# Residue replacements in a nanobody against an HD-GYP protein

The target was a bacterial HD-GYP domain-containing protein.

Target sequence: MALGDVYDALISRRVYKPPFSHRRAVEIIQEGRGGHFDPQVVDAFIACQEDLRQIALAHANHQDELEALEQTDDRRLTYSR

Starting nanobody, numbered sequentially along the chain: QVQLVESGGGSVQAGGSLRLSCAASGVTSGIYEMGWFRQAPGKQREFVAAIDVGYGDTYYADSVKGRFTITRDNAKNTMYLQMDSLKPEDTAVYYCNANGINPGGHIAEYWGQGTQVTVSS

Structure prediction before any mutation:
């Protein structure tokens, strides 16, 4: 439940910043495993992450949200080095 | 739960440089993104730059690309904004911003109090 809300917030359009990609959103959640989030809940989220991505794609309202959810390749993530 | 303290603001002539700092303290382990916004008198607050805490990806408003550089010192939980080639239109109050996951497992957004930057011609 709480992880679903966190994931949705991370991949949603923000007025002033691009949404996080699906991959980056999952990484942020994984970094909270055992600290901010129950490990079992994180593991369940990881196991169903593709289903969650597909649900988010079906409800996306903006082009940048669609692009962020469709961007699953590391080479498409921008690194500033 | 997170405190953000800006410093480094001031007055400079056009073409000059300033470096802003934002120190984060408190429960900072959940912060995944930091950034800068600015608000000039009579205008809406606008995005300036952001940095991903994990991998260091940076994002810039078009109006500052090539002139401003955002960086972060992970050891100090401090973010910097190097502002070069300053123009009078850069005059504004600059706000530090952070996004994170609080101890309750919810998204939280934090703001500093702002620091004035004035660029005179």
């Amino acid at each position: 439940m709480a992880l679903g809300d966190v994931y949705d917030a991370l991949i949603s359009r923000r007025v002033y910043k691009p949404p996080f990609s699906h991959r980056r959103a999952v990484e942020i959640i994984q970094e909270g495993r055992g600290g901010h989030f129950d490990p079992q809940v994180v593991d369940a989220f990881i196991a169903c992450q593709e289903d969650l991505r597909q649900i988010a794609l079906a409800h996306a309202n903006h082009q940048d949200e669609l692009e962020a959810l469709e961007q699953t390749d590391d080479r498409r993530l921008t690194y500033s080095r | 739960q997170v405190q953000l303290v800006e410093s480094g603001g001031g007055s400079v002539q056009a073409g000059g440089s300033l470096r802003l700092s934002c120190a984060a303290s408190g429960v900072t382990s959940g912060i995944y993104e930091m950034g800068w916004f600015r608000q000039a008198p009579g205008k809406q607050r606008e995005f300036v730059a952001a940095i991903d805490v994990g991998y260091g990806d940076t994002y810039y408003a078009d109006s500052v690309k090539g002139r401003f550089t955002i960086t972060r010192d992970n050891a100090k939980n401090t973010m910097y904004l190097q502002m070069d080639s300053l123009k009078p239109e850069d005059t504004a109050v600059y706000y530090c911003n952070a996004n994170g996951i609080n101890p309750g497992g919810h998204i939280a957004e934090y703001w500093g109090q702002g620091t004035q930057v004035t660029v005179s011609s």

Every structure and every effect on binding described here was predicted by computation, and none was measured.

## Mutant 1: Asp52→Trp and Asn102→His

The binder replacements Asp52→Trp in CDR2 and Asn102→His in CDR3 were computed to be unfavorable. Asp52 had formed a salt bridge with target Arg24, and Asn102 a backbone hydrogen bond with target His36. Tryptophan removed a charge and added bulk, but the mutant could not be placed reliably on the target, so the cause remained uncertain. The starting nanobody remained the parent sequence.

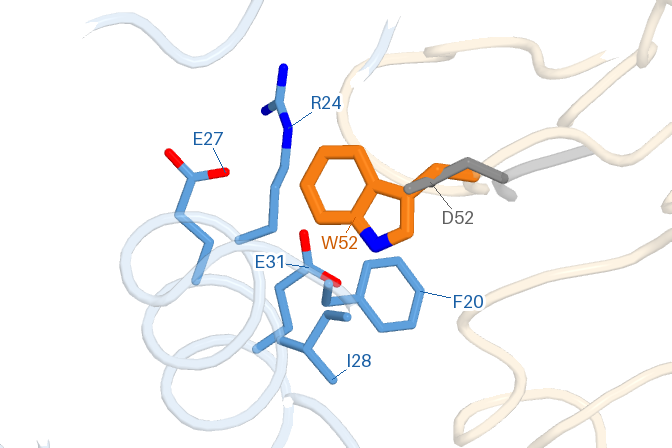
Asp52→Trp near target Arg24, Glu27 and Ile28, with the old side chain in gray, the new one in orange and target residues in blue. Only one of the repeated predictions is pictured each time, with dashes for its possible hydrogen bonds; a bond that most other predictions lack is treated as absent in the text.

## Mutant 2: Gly30→Ser and Tyr55→Asp

With Gly30→Ser in CDR1 and Tyr55→Asp in CDR2, the binder scored about level with the parent sequence. Ser30 packed against target His36, which glycine had only grazed, while Asp55 lost the tyrosine's packing against target Arg24 and Glu27. A gain may have offset a loss, or both may have mattered little. Neither replacement was kept.

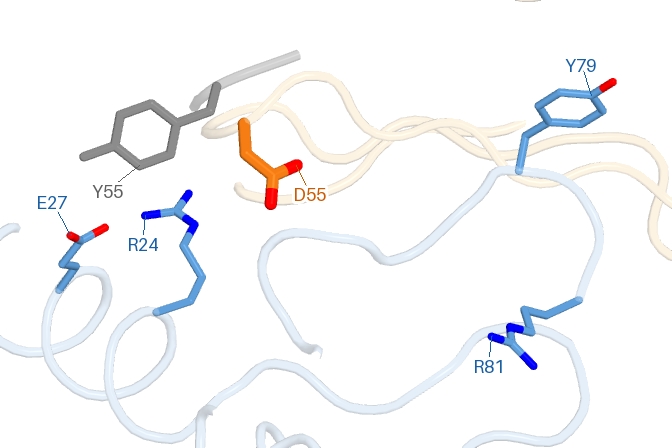
Tyr55→Asp with target Arg24, Glu27, Tyr79 and Arg81.

## Mutant 3: Glu109→Arg

The CDR3 replacement Glu109→Arg was computed to be roughly neutral and was not adopted. Glu109 had made only marginal contact with target Tyr16, so reversing its charge may have disturbed little. The mutant's modelled position was too uncertain to show what arginine did.

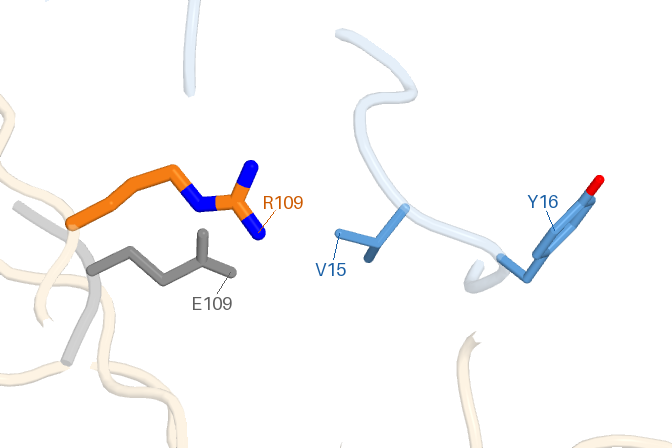
Glu109→Arg with target Val15 and Tyr16.

## Mutant 4: Gly30→Glu and Tyr32→Met

The CDR1 pair Gly30→Glu and Tyr32→Met scored below the parent sequence and was discarded. Binder Tyr32 had rested on a hydrophobic patch formed by target Leu10, Phe20 and Ile28, while Gly30 only brushed target His36. Flexible methionine may have covered the patch less well than a ring, but no dependable structure emerged, and the new glutamate could also have been responsible.

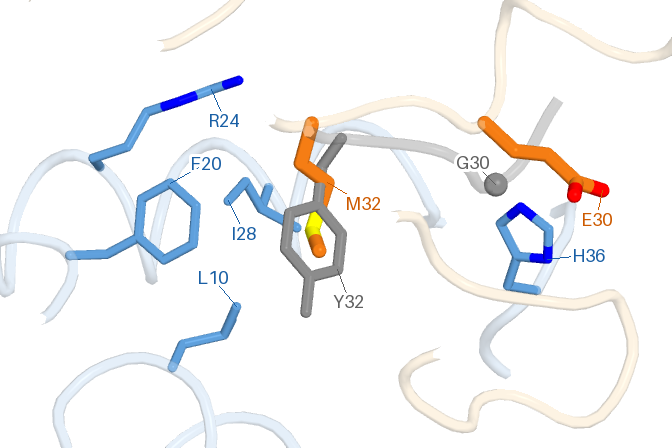
Tyr32→Met and Gly30→Glu with target Leu10, Phe20, Ile28 and His36.

## Mutant 5: Asp52→Gly and Gly56→Asp

Combining Asp52→Gly and Gly56→Asp in CDR2 made little computed difference, and the parent sequence stood. Gly52 gave up the salt bridge to target Arg24, and binder position 56 had no persistent contact before or after. The bridge therefore appeared dispensable, suggesting that its loss alone did not explain mutant 1.

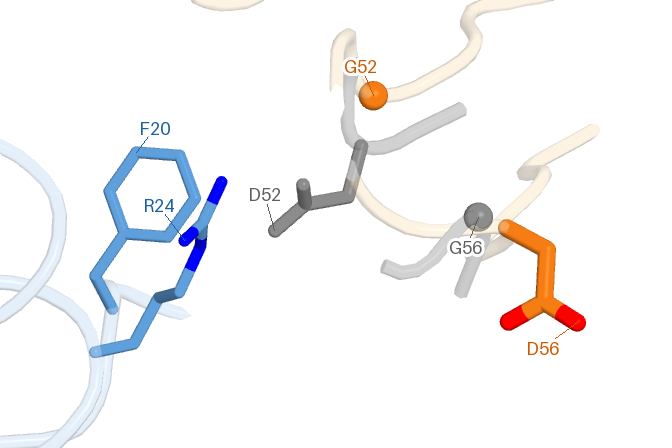
Asp52→Gly and Gly56→Asp with target Phe20 and Arg24.

## Mutant 6: Tyr32→Phe and Asn99→Asp

The mutant carrying Tyr32→Phe in CDR1 and Asn99→Asp in CDR3 scored far above the parent sequence. Phe32 kept the packing against target Leu10, Phe20 and Ile28 while shedding a polar hydroxyl. Asn99 had scarcely reached target Arg14 and Lys17, whereas Asp99 formed salt bridges with both and packed against the lysine.

Binder Glu33 lost its own bridges to that basic pair and gained a hydrogen bond to target Tyr79. Framework residues Arg45 and Phe47 gained packing against target Tyr16 and Tyr79, respectively. Better charge pairing and a less polar ring were both plausible contributors, but their effects could not be separated. This mutant became the parent sequence.

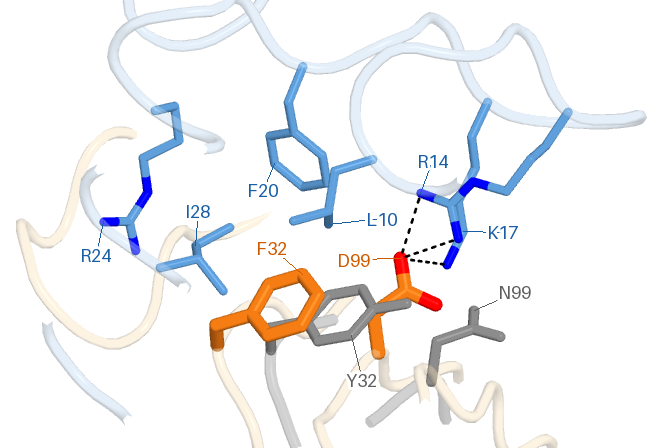
Tyr32→Phe and Asn99→Asp with target Leu10, Arg14, Lys17, Phe20 and Ile28.

## Mutant 7: Ser29→Asn and Glu109→His

Together, Ser29→Asn in CDR1 and Glu109→His in CDR3 were computed to be strongly unfavorable and were dropped. Binder position 29 only skimmed target His36 with either side chain. Glu109, however, formed a salt bridge with target Lys17 in the new parent sequence, and histidine held no lasting contact. That bridge had been absent when mutant 3 was made, which may explain why the position had then tolerated arginine. Binder Glu33 regained its bridge to Lys17, but binder Asp57 lost one to target Arg75.

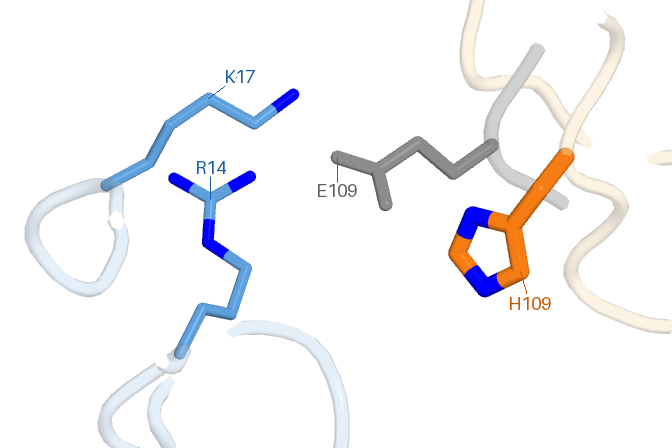
Glu109→His with target Arg14 and Lys17.

## Mutant 8: Ser29→Asn and Ile107→Asp

Pairing Ser29→Asn with the CDR3 replacement Ile107→Asp gave a mutant that scored below the parent sequence. Asn29 again made little contact. Ile107 had packed against target Val6, Ala9 and Leu10, of which aspartate retained only Ala9. Placing a charge against this nonpolar helical surface was the likelier cost, because a carboxylate gives up water there without finding a partner. Neither replacement was retained.

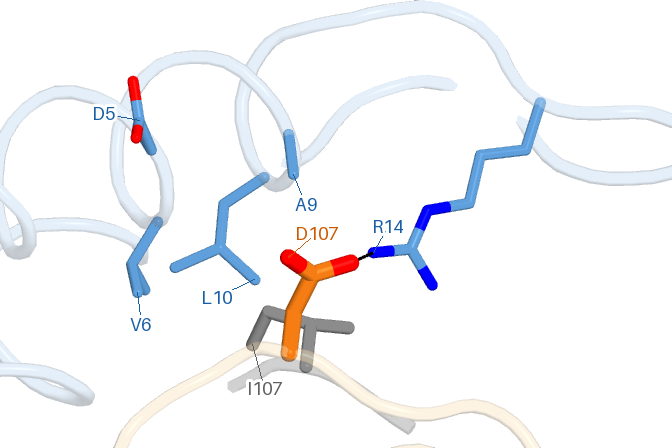
Ile107→Asp with target Val6, Ala9 and Leu10.

## Mutant 9: Phe32→Thr and Gly54→Ile

Phe32→Thr in CDR1 with Gly54→Ile in CDR2 was computed to be unfavorable. The small threonine reached target Ile28 but lost Leu10 and Phe20, while Ile54 made only glancing contact with target Arg24 and Glu31. Poorer coverage of the hydrophobic patch probably outweighed a backbone hydrogen bond gained between binder Asn102 and target His36. The parent sequence was unchanged.

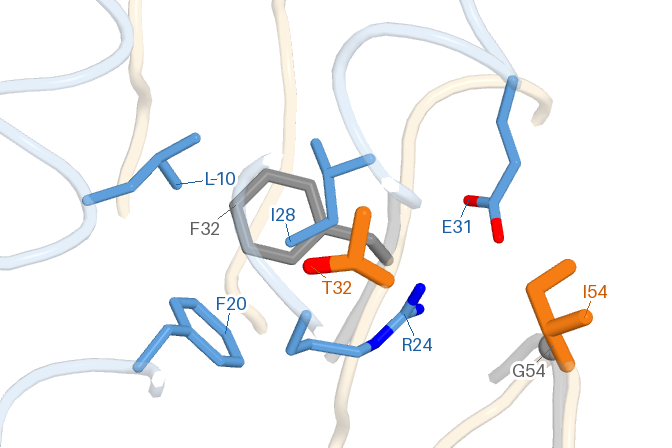
Phe32→Thr and Gly54→Ile with target Leu10, Phe20, Arg24, Ile28 and Glu31.

## Mutant 10: Phe32→Tyr and Tyr59→Lys

The reversion Phe32→Tyr, combined with Tyr59→Lys in CDR2, scored far below the parent sequence and was set aside. Phe32 had occupied the hydrophobic patch, and Tyr59 had lain against target Arg76 and Tyr79. Either a hydroxyl returned to the patch or a positive charge near Arg76 could have been costly, but the model gave no trustworthy arrangement from which to judge.

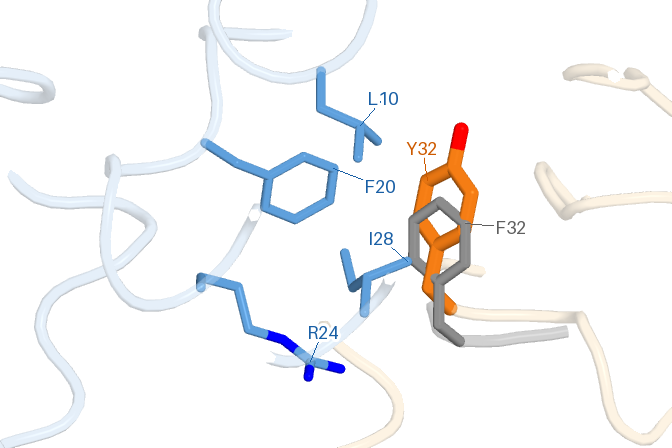
Phe32→Tyr with target Leu10, Phe20, Arg24 and Ile28.

## Mutant 11: Gly30→Tyr and Gly54→Ser

Gly30→Tyr in CDR1 and Gly54→Ser in CDR2 were jointly computed to be favorable. Both glycines had hardly touched the target. Tyr30 and Ser54 each formed a hydrogen bond with target Glu31, and the tyrosine also packed against it. Binder Thr28 gained a backbone hydrogen bond to target His36. Hydroxyl groups suit a carboxylate, so engaging Glu31 plausibly explained the gain, although neither replacement was tested alone. Both entered the parent sequence.

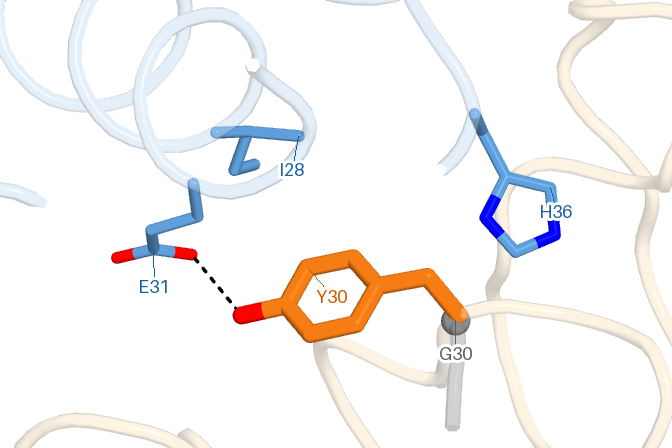
Gly30→Tyr with target Ile28, Glu31 and His36.

## Mutant 12: Phe32→Arg

The single CDR1 replacement Phe32→Arg scored below the parent sequence and was not kept. Arginine packed against target Ile28 and Glu31 and formed a salt bridge with the latter, but lost contact with target Leu10 and Phe20. Binder Tyr30 also lost its hydrogen bond to Glu31. This mutant isolated position 32 and suggested that a new ion pair did not repay the loss of the ring's packing.

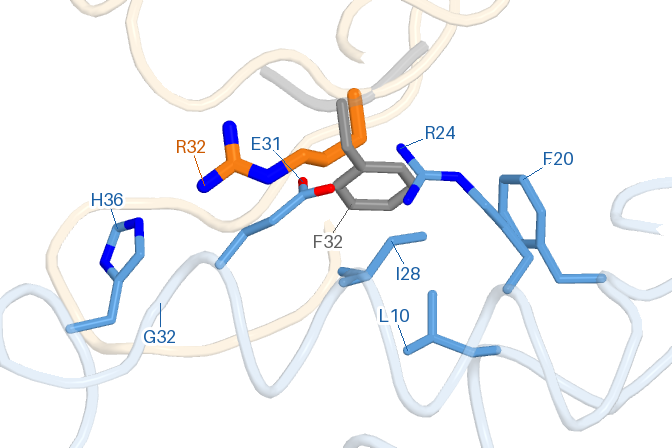
Phe32→Arg with target Leu10, Phe20, Ile28 and Glu31.

## Mutant 13: Phe32→Leu and Asp52→Tyr

The combination of Phe32→Leu in CDR1 and Asp52→Tyr in CDR2 was computed to be strongly unfavorable. Leucine, although hydrophobic, reached only Ile28 of the target patch. Tyr52 traded the salt bridge for packing against target Arg24 and Ile28 and a hydrogen bond to target Glu31. Nearby, binder Tyr30 gained contacts while Thr28, Glu33 and Tyr55 lost some.

Since glycine had been tolerated at position 52, bulk there or thinner packing at position 32 seemed a likelier cause than the missing charge. The parent sequence was retained.

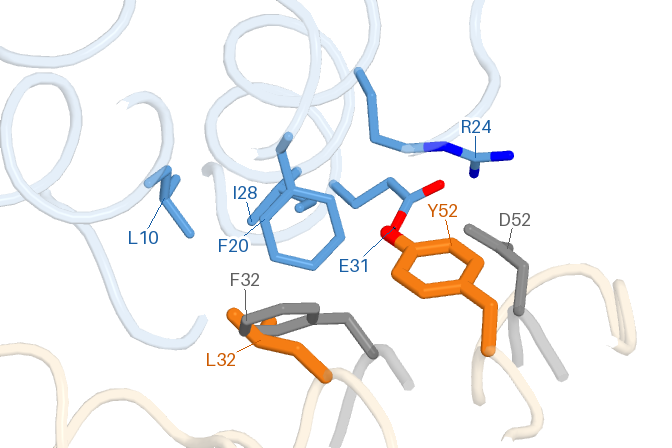
Phe32→Leu and Asp52→Tyr with target Leu10, Phe20, Arg24, Ile28 and Glu31.

## Mutant 14: Tyr59→Ala

With Tyr59→Ala alone in CDR2, the binder scored above the parent sequence. Tyrosine had packed against target Arg76 and Tyr79, whereas alanine lay against Leu77 and Tyr79. Binder Glu33 exchanged its contacts with Arg76, including a salt bridge, for packing against Leu77 and Tyr79, and binder Tyr55 moved from target Glu27 to Arg76. The smaller side chain may have let the target's C-terminal loop settle more comfortably. This mutant became the parent sequence.

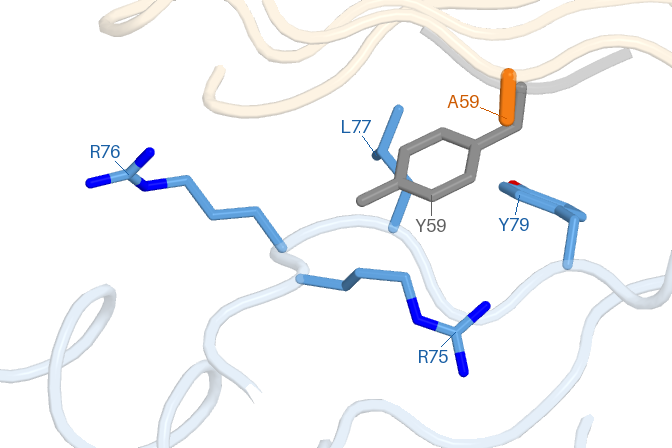
Tyr59→Ala with target Arg75, Arg76, Leu77 and Tyr79.

## Mutant 15: Thr28→Phe and Ser29→Asp

The adjacent CDR1 replacements Thr28→Phe and Ser29→Asp were computed to be unfavorable and were discarded. Both old residues only grazed target His36 in this parent sequence. Asp29 did likewise, while binder Phe28 and Tyr30 gained backbone hydrogen bonds to it. Elsewhere, binder Glu33 lost target Leu77, and binder Tyr55 and Asp57 lost their packing and salt bridge, respectively, with target Arg76. The local contacts did not explain the result, although these distant losses might have.

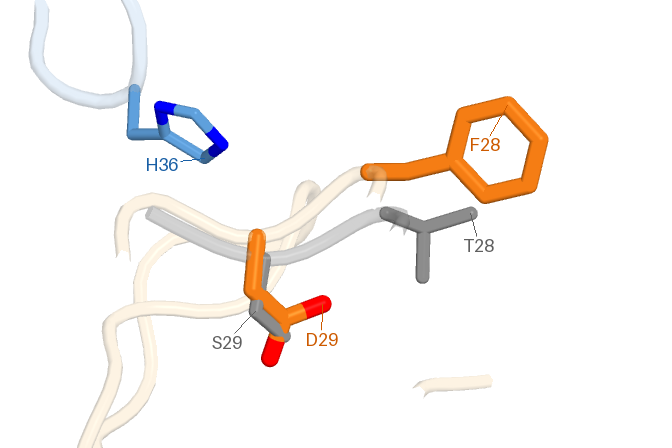
Thr28→Phe and Ser29→Asp with target His36.

## Mutant 16: Asp99→Lys and Ile101→His

The CDR3 pair Asp99→Lys and Ile101→His scored far below the parent sequence and was not adopted. Asp99 had bridged target Arg14 and Lys17, and Ile101 had packed against target His36 and Phe37, with a backbone hydrogen bond to His36. Lysine would be expected to repel the basic pair, and histidine offered a more polar packing surface. Without a reliable model of the complex, neither explanation could be confirmed.

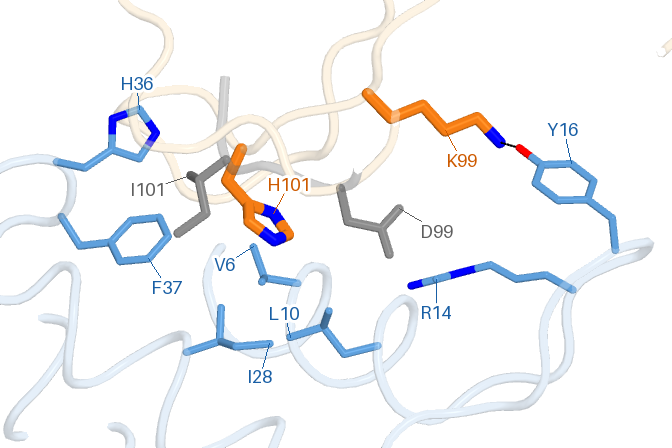
Asp99→Lys and Ile101→His with target Arg14, His36 and Phe37.

## The final design

The best design was mutant 14, which scored far above the starting nanobody and had a confidently predicted interface. It carried Gly30→Tyr, Tyr32→Phe, Gly54→Ser, Tyr59→Ala and Asn99→Asp.

Final sequence: QVQLVESGGGSVQAGGSLRLSCAASGVTSYIFEMGWFRQAPGKQREFVAAIDVSYGDTAYADSVKGRFTITRDNAKNTMYLQMDSLKPEDTAVYYCNADGINPGGHIAEYWGQGTQVTVSS

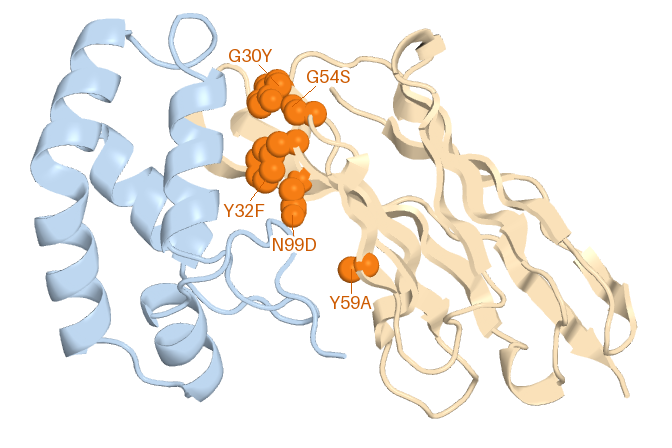
The final complex, with the target in pale blue, the binder in pale orange and side chains that differ from the start as orange spheres.

## What the predictions favored

The predictions favored nonpolar side chains at three binder positions: Phe32 against target Leu10, Phe20 and Ile28, Ile107 against target Val6, Ala9 and Leu10, and Ile101 against target His36 and Phe37. They also favored acidic residues at binder positions 99 and 109, both paired with target Lys17 and the former with Arg14 as well.

Around this core, the preferred binder had hydroxyl-bearing residues at positions 30 and 54 near target Glu31, although only Tyr30 showed that hydrogen bond in the final model. A small residue at position 59 suited target Leu77 and Tyr79, while framework Phe37, Arg45 and Trp111 packed against target Tyr16.

The predictions argued against smaller or charged replacements for Phe32, a carboxylate at position 107, loss of the acids facing Lys17 and, more tentatively, large aromatic residues at position 52. Most of these preferences were inferred from paired replacements, with only Phe over Arg at position 32 and Ala over Tyr at position 59 shown singly. New contacts generally failed to improve predicted binding when they came at the expense of the hydrophobic core or its neighboring salt bridges.